The starting design is a 77-residue minibinder that lays its first two helices, and the loop between them, across the strands of its target, an Activator of Hsp90 ATPase homologue 1/2-like C-terminal domain-containing protein from Terrabacteria group bacterium ANGP1. All structures and binding effects here are computed predictions, not experimental measurements.

Target: MGGARSPPAWPSISRSALRRGRGDDGRVSPRGARQGRTSQGGGAMPKTLRQSVTFKAGPHAVYEALMDSRRHAAFSGMPARISRKPGGRFTAYGPYLSGVNLELIPGKKIVQLWRSKNWPKFHYSTVTFVLTKVKGGTRLDFTQAGVPDNDYKAKKSGWIHRYWEPMKAMLER

Starting design: PLTLRKQPQNAYLDMLASMVRTSVGGDLSPRAKRIGLAFIKEQEIEVLESELSDDDDDNGMTRAEMREELRILRAAQ

The two are predicted to dock like this:
């Protein structure tokens, strides 16, 4: 019995932009994506999201997809403006995602304070991307702590469909 | 001294500060913690600046109290 219905988790990419840009349908497979689950208390408490995904690309390529504004815009289909410095700010998916970089280890680790525009003002999560070289590519272990309960399902799905799947499409040609 | 009532925005920032101090969601270096806490203090300043510009804000603080808190936060940066 939540109050107002949750807003859409992520901006939609227009059907025209998808058709003109590539011509293919959704052949992206989320293989290697894993869902995390927190055992936090009832529905009002913020939740922790954990996922794992493996890319057929080197760790530096995966890191650059997340941290380079042009590569991020290429896989996401929307503008990104991402500082590459600890303490630097970022936006992604246009103005929808924003935050600040806390820790950056090229090819290995990214930690950010991170929010989407539909969250209550001043509500941030902590996101951590850990990249490990494995046979045939890179394993990304993702953690997001502090996700609003009423947006957890949308963010869980959104990381898969708006990040891991399009990143694979770009990186695994 | 009186305990000032916090607005919901401050509750989110308090939770965030706790997560940064305790490295919830991933290990943080001491430098990364300082960056996170500095960012949070900037957001706390923005909350007070917003409340000072809003005549209908009901945070339980007088305008003089809000100005003093803002002075303290700015001086601590």
């Amino acid at each position: 019995m939540g109050g107002a219905r949750s807003p859409p988790a992520w901006p939609s990419i227009s059907r025209s932009a998808l058709r003109r840009g590539r011509g293919d349908d959704g052949r992206v497979s989320p293989r290697g994506a894993r869902q995390g689950r927190t055992s936090q208390g009832g529905g009002a408490m913020p939740k922790t999201l954990r996922q794992s995904v493996t890319f057929k690309a080197g760790p530096h390529a995966v890191y650059e997809a997340l941290m380079d504004s042009r590569r991020h815009a290429a896989f996401s289909g929307m503008p990104a403006r991402i500082s590459r410095k600890p303490g630097g700010r970022f936006t992604a998916y246009g103005p929808y995602l924003s935050g600040v970089n806390l820790e950056l280890i090229p090819g290995k680790k990214i930690v950010q304070l991170w929010r989407s525009k539909n969250w209550p003002k001043f509500h941030y999560s902590t996101v951590t991307f850990v990249l490990t070289k494995v046979k045939g590519g890179t394993r990304l272990d993702f953690t997001q702590a502090g996700v609003p309960d009423n947006d957890y399902k949308a963010k869980k799905s959104g990381w898969i469909h708006r990040y891991w799947e399009p990143m694979k499409a770009m990186l695994e040609r | 001294p009186l305990t000032l009532r916090k607005q919901p925005q401050n509750a989110y920032l308090d939770m965030l500060a706790s997560m940064v101090r305790t490295s919830v969601g991933g290990d943080l270096s001491p430098r990364a913690k300082r960056i996170g806490l500095a960012f949070i203090k900037e957001q706390e300043i923005e909350v007070l600046e917003s409340e000072l510009s809003d005549d209908d804000d009901d945070n339980g603080m007088t305008r003089a109290e809000m100005r003093e808190e803002l002075r303290i936060l700015r001086a601590a940066q």

The binder's Leu16, Leu28, Ile35 and Phe39 cover a largely hydrophobic patch that includes target Val100, Leu102, Val111 and Leu113. Both helices also meet target Phe122, on a neighbouring loop. Below, residues belong to the binder unless marked as the target's.

## Positions 28 and 44

What happens when Leu28 goes to Met and Glu44 to Arg? Predicted affinity increases. In the connecting loop, Met28 keeps leucine's contacts with target Leu102 and Val111 and also reaches target Thr126, which gains a hydrogen bond from the Val24 backbone. Position 44 makes no steady contact either way. Methionine's longer, flexible chain is a plausible cause, though it is not tested alone. Both substitutions are carried forward.

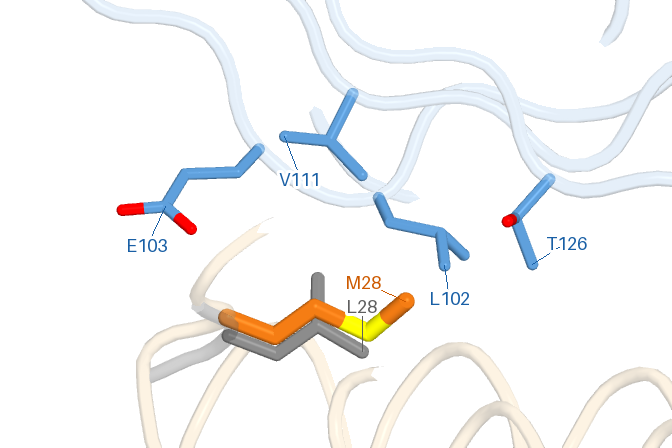
Leu28 to Met beside target Leu102, Val111 and Thr126, with the old side chain gray, the new one orange and target residues blue. These views use one predicted model apiece and draw its polar contacts as dashes; a bond that most other predictions lack is treated as absent in the text.

## Positions 12, 16, 35 and 46

How does the design take Tyr12 to Lys, Leu16 to Phe, Ile35 to Val and Glu46 to Lys? It is expected to be a far weaker binder, and its pose shifts. Lys12 loses the ring's contacts with target Pro120, Phe122 and His123. Phe16 leaves target Leu113 and Tyr124 for Phe122, the shorter Val35 loses target Pro86, and Lys46 brings positive charge near target Arg89. Any of these could contribute, and none is kept.

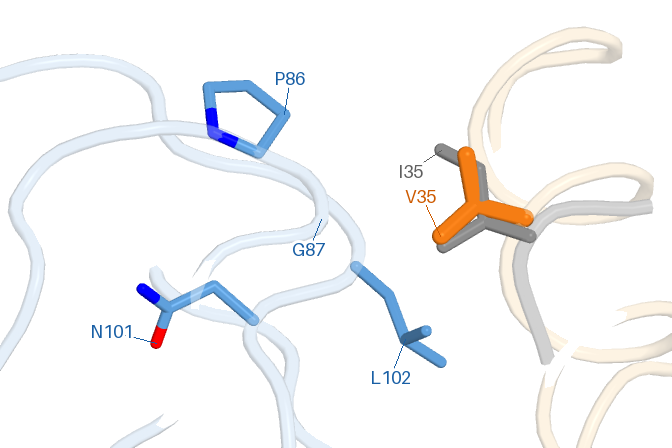
Ile35 to Val beside target Pro86 and Leu102.

## Position 45

Does Ile45 to Lys, in helix 2, make a difference? It is expected to help, and this mutant becomes the best design so far. Neither side chain steadily touches the target, and Met15 even loses target Pro46, so the contacts do not explain the gain. Lysine may simply suit a position facing water.

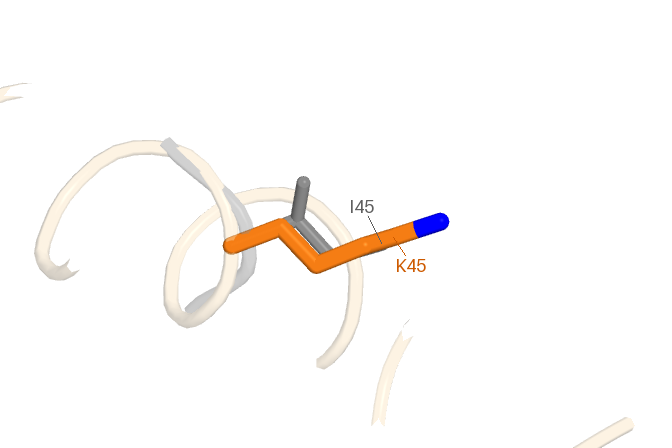
Ile45 to Lys, with no target residue close enough to draw.

## Positions 31 and 32

What about Arg31 to Met and Ala32 to Met, early in helix 2? Predicted affinity decreases sharply, and the pair is dropped. Position 31 loses target Pro86. Met32 picks it up while still touching target Leu102 and Glu103, but the Ser29 backbone loses its hydrogen bond to that glutamate. Perhaps a small residue at 32 lets the loop sit close.

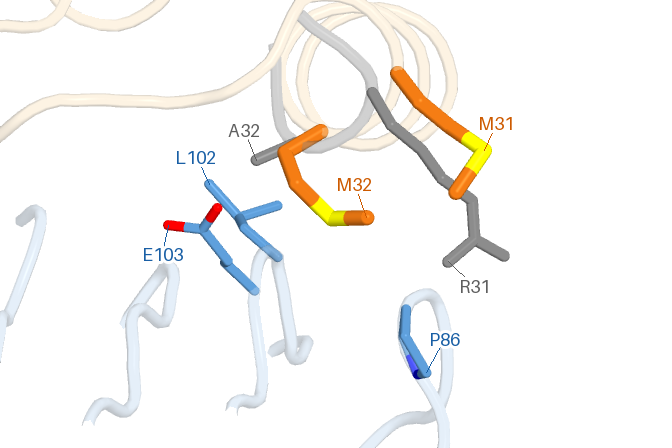
Arg31 to Met and Ala32 to Met beside target Pro86, Leu102 and Glu103.

## Positions 13, 26, 29 and 46

What comes of Leu13 to Tyr, Gly26 to Pro, Ser29 to Arg and Glu46 to Tyr? The set is expected to hurt badly and is discarded. Arg29 trades a backbone hydrogen bond to target Glu103 for a salt bridge, and Pro26 loses a faint contact with target Thr128. Tyr13 still meets target Phe122, while Tyr46 only grazes it. The pose shifts, parting Leu16 from target Leu113. Proline may constrain the loop, though no substitution can be singled out.

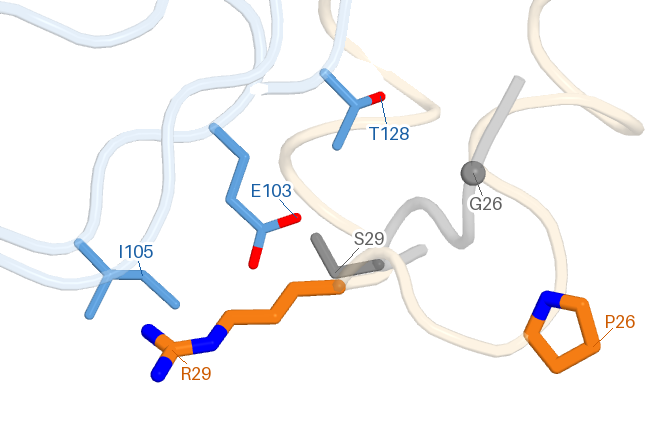
Ser29 to Arg and Gly26 to Pro near target Glu103 and Thr128.

## Positions 16 and 29

How do Leu16 to Ser and Ser29 to Gln fare? Predicted affinity decreases, so neither stays. Gln29 preserves the backbone bond to target Glu103. Ser16 hydrogen-bonds to the backbone of target Tyr124 but gives up leucine's packing against that residue and target Leu113, probably a poor exchange on a hydrophobic patch.

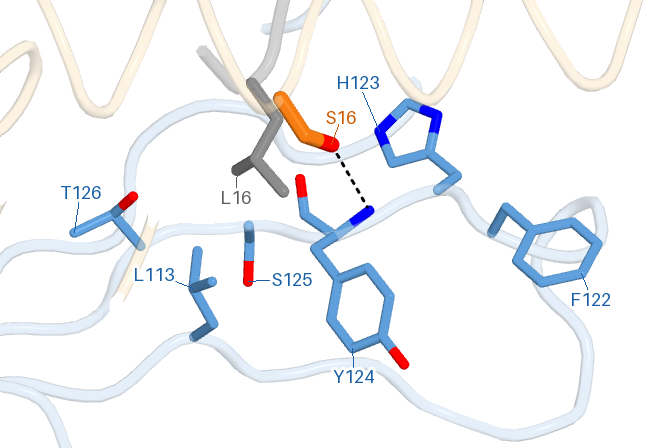
Leu16 to Ser near target Leu113 and Tyr124.

## Position 65

Does Glu65 to Asp matter? Predicted affinity holds about level, and the mutant is set aside. This helix 3 position keeps its charge and has no steady target contact in either form.

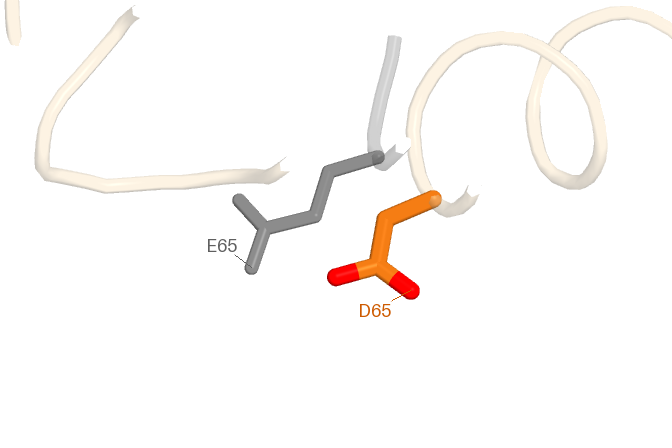
Glu65 to Asp, with no target residue in range.

## Positions 12, 32, 39 and 46

What follows from Tyr12 to Glu, Ala32 to Asp, Phe39 to Tyr and Glu46 to Arg? This mutant is expected to be a much weaker binder and is rejected. It cannot be placed reliably, so its contacts are unknown. The earlier pose suggests hazards: Tyr12's ring is gone, Asp32 would sit beside the like-charged target Glu103, and Tyr39 would bring a hydroxyl to a mostly nonpolar site.

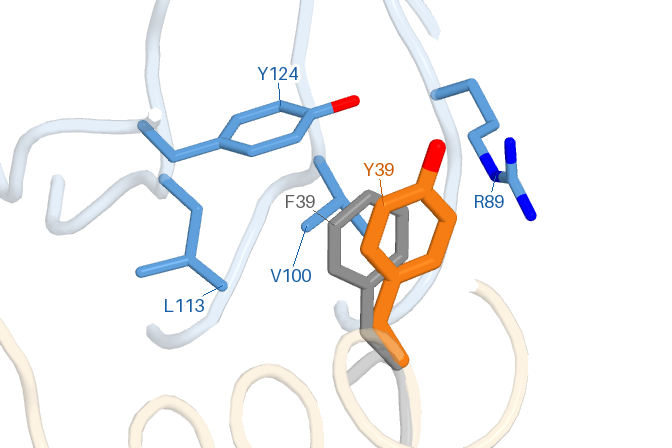
Phe39 to Tyr, laid onto the earlier design's pose, among target Arg89, Val100, Leu113 and Tyr124.

## Positions 3, 52, 55 and 59

And Thr3 to Ser, Leu52 to Glu, Asp55 to Gly and Asn59 to Ala? Little changes in predicted affinity, and none is adopted. All four lie in loops with no steady hold on the target, before or after.

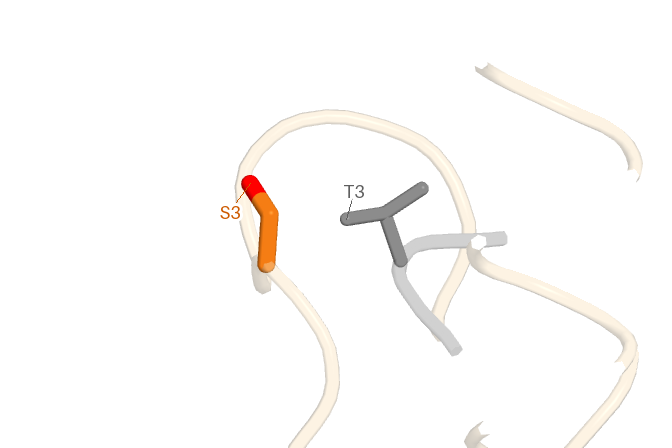
Thr3 to Ser, with the old binder laid onto the new pose and no target residue nearby.

## Positions 59 and 69

What if Asn59 to Ala comes with Glu69 to Gln? The expected effect is negligible, so the pair is left behind. Neither the loop site nor the helix 3 site engages the target in either form.

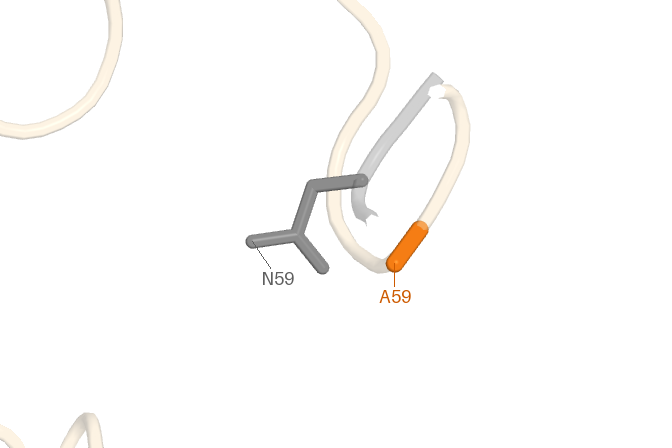
Asn59 to Ala, with the old binder laid onto the new pose and no target residue in range.

## Position 59

What does Asn59 to Ala do alone? Predicted affinity is essentially unchanged, and Asn59 stays. Its amide has no steady target partner to lose, and alanine finds none.

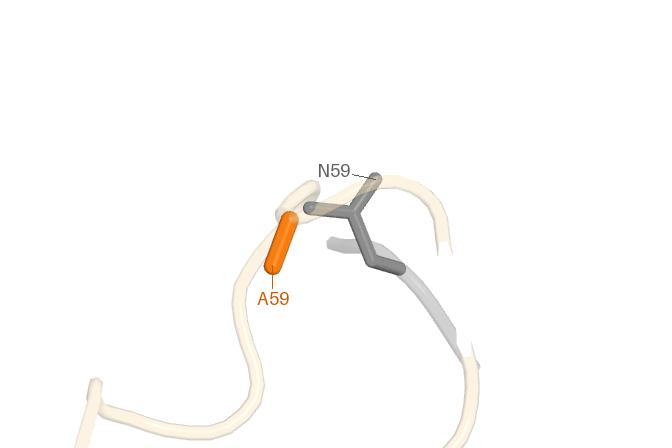
Asn59 to Ala, with the old binder overlaid on the new pose and no target residue nearby.

## Position 6

Is the design sensitive to Lys6 to Gln? The substitution is expected neither to help nor to hurt, and is not kept. It removes a charge from helix 1 where neither side chain holds the target.

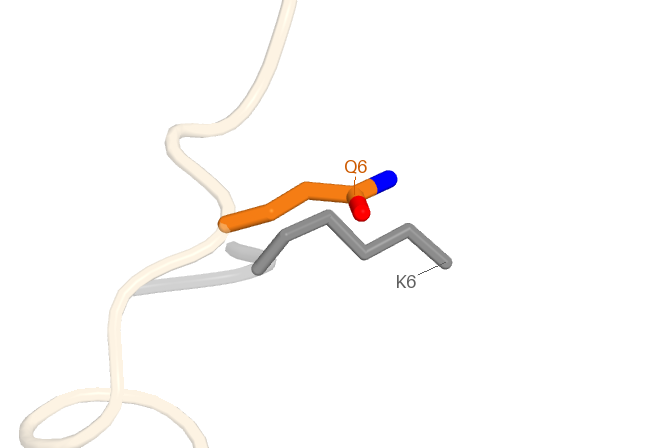
Lys6 to Gln, with no target residue close enough to show.

## Positions 28 and 29

What do Met28 to Asn and Ser29 to His bring? They are expected to hurt, and both are dropped. The short, polar Asn28 loses target Leu102, Val111 and Thr126, merely brushing target Glu103 and Lys109. His29 rests against target Glu103 without the backbone bond, and Asp27's bond to target Lys109 also goes. Met28 may therefore anchor the loop, though His29 could share the blame.

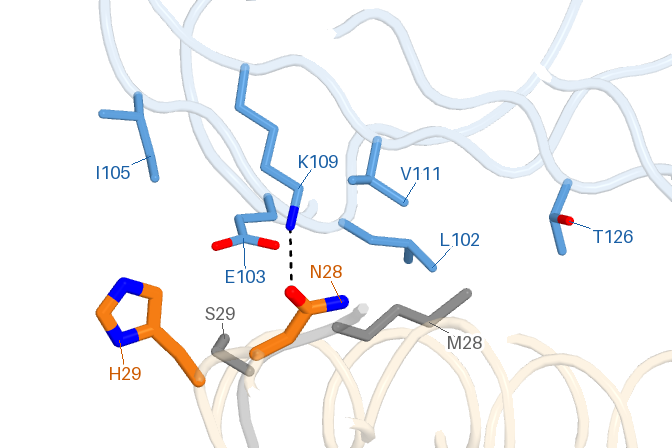
Met28 to Asn and Ser29 to His near target Leu102, Glu103, Lys109, Val111 and Thr126.

## Position 27

How does Asp27 to Ser turn out? Predicted affinity stays about the same, and Asp27 remains. Serine keeps the backbone hydrogen bond to target Lys109 and adds another through its side chain, suggesting that negative charge is dispensable here.

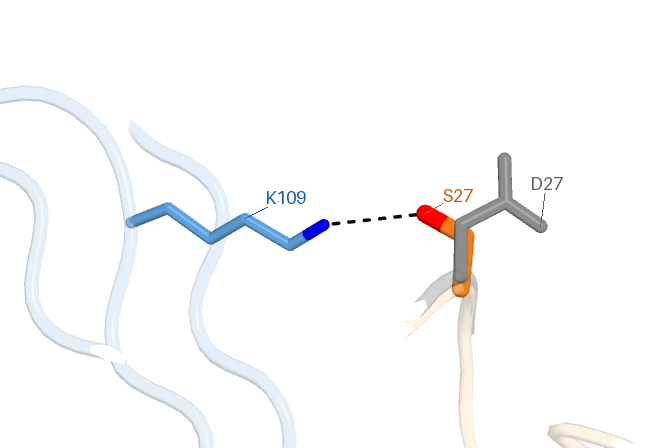
Asp27 to Ser beside target Lys109.

## Positions 59 and 65

Do Asn59 to Ala and Glu65 to Asp act differently as a pair? No real change in affinity is predicted, and the best design so far stands. Both sites still lack steady target contacts.

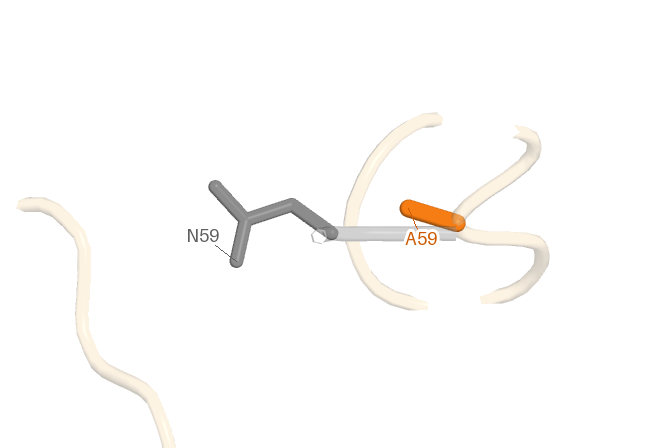
Asn59 to Ala, with the old binder laid onto the new pose and no target residue close by.

## Position 39

What about Phe39 to Leu, in helix 2? The mutant is expected to be a weaker binder, so Phe39 stays. Leucine still reaches target Val100 and Leu113 but loses target Arg89 and Tyr124. Hydrophobicity alone seems insufficient, and the broad ring apparently spans the site better.

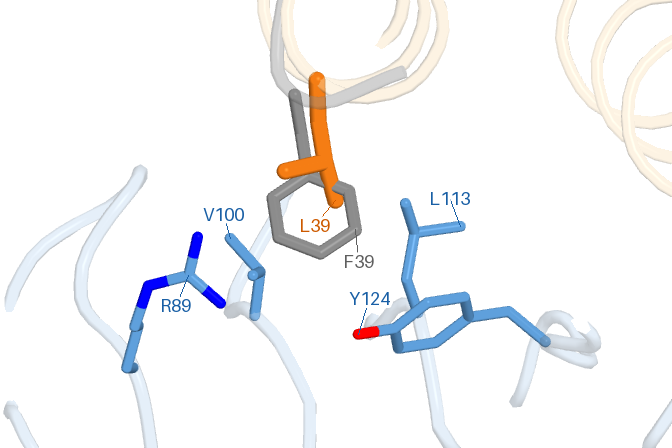
Phe39 to Leu among target Arg89, Val100, Leu113 and Tyr124.

## Positions 8, 22, 59 and 65

What happens when Pro8 to Leu and Thr22 to Lys join Asn59 to Ala and Glu65 to Asp? Predicted affinity increases, and all four are kept. Ala59 now rests on target Pro120, and Asp65 grazes target Gln40. Met15 meets target Pro46 and His123, and Glu42 forms a salt bridge with target Arg89.

Since the substitutions at 59 and 65 do little by themselves, the gain probably involves Leu8 or Lys22, although neither steadily touches the target. Replacing proline could stabilize helix 1, but that effect is not isolated.

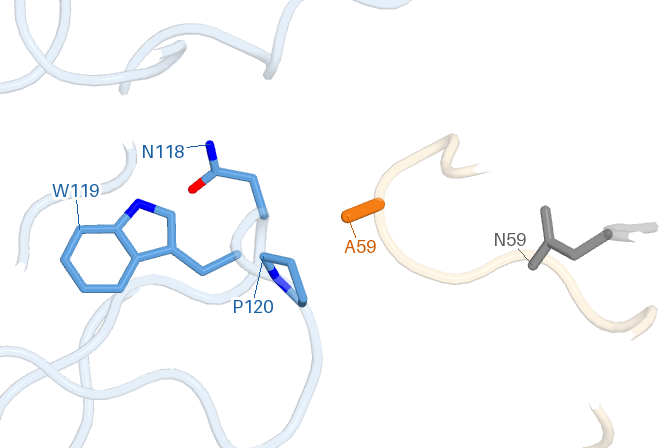
Asn59 to Ala near target Asn118, Trp119 and Pro120, with the old binder laid onto the new pose.

## What this target wants

This mutant is the best overall, with a confidently modelled interface and far stronger predicted binding than the start. It carries Leu8, Lys22, Met28, Arg44, Lys45, Ala59 and Asp65.

Final design: PLTLRKQLQNAYLDMLASMVRKSVGGDMSPRAKRIGLAFIKEQRKEVLESELSDDDDDAGMTRADMREELRILRAAQ

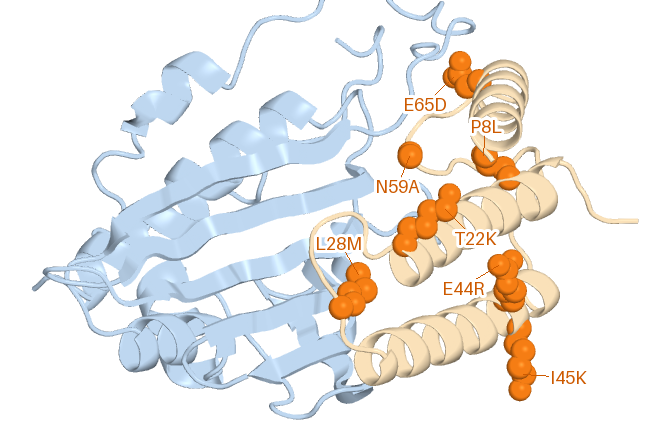
The final complex, with the target pale blue, the binder pale orange and side chains that differ from the start as orange spheres.

The predictions favor hydrophobic cover on the target's strands, most clearly an aromatic ring at 39. Grouped substitutions also point to leucine at 16, methionine at 28, a small residue at 32, and Tyr12 against the target loop around Phe122. They favor a connecting loop whose backbone bonds to target Glu103, Lys109, Thr126 and Thr128, with either Asp or Ser at 27. Away from the interface, Lys is preferred to Ile at 45.

The changes to avoid are shrinking Phe39 and, less certainly, placing polar side chains at 16 or 28, bulk or charge at 32, or positive charge at 46 near target Arg89.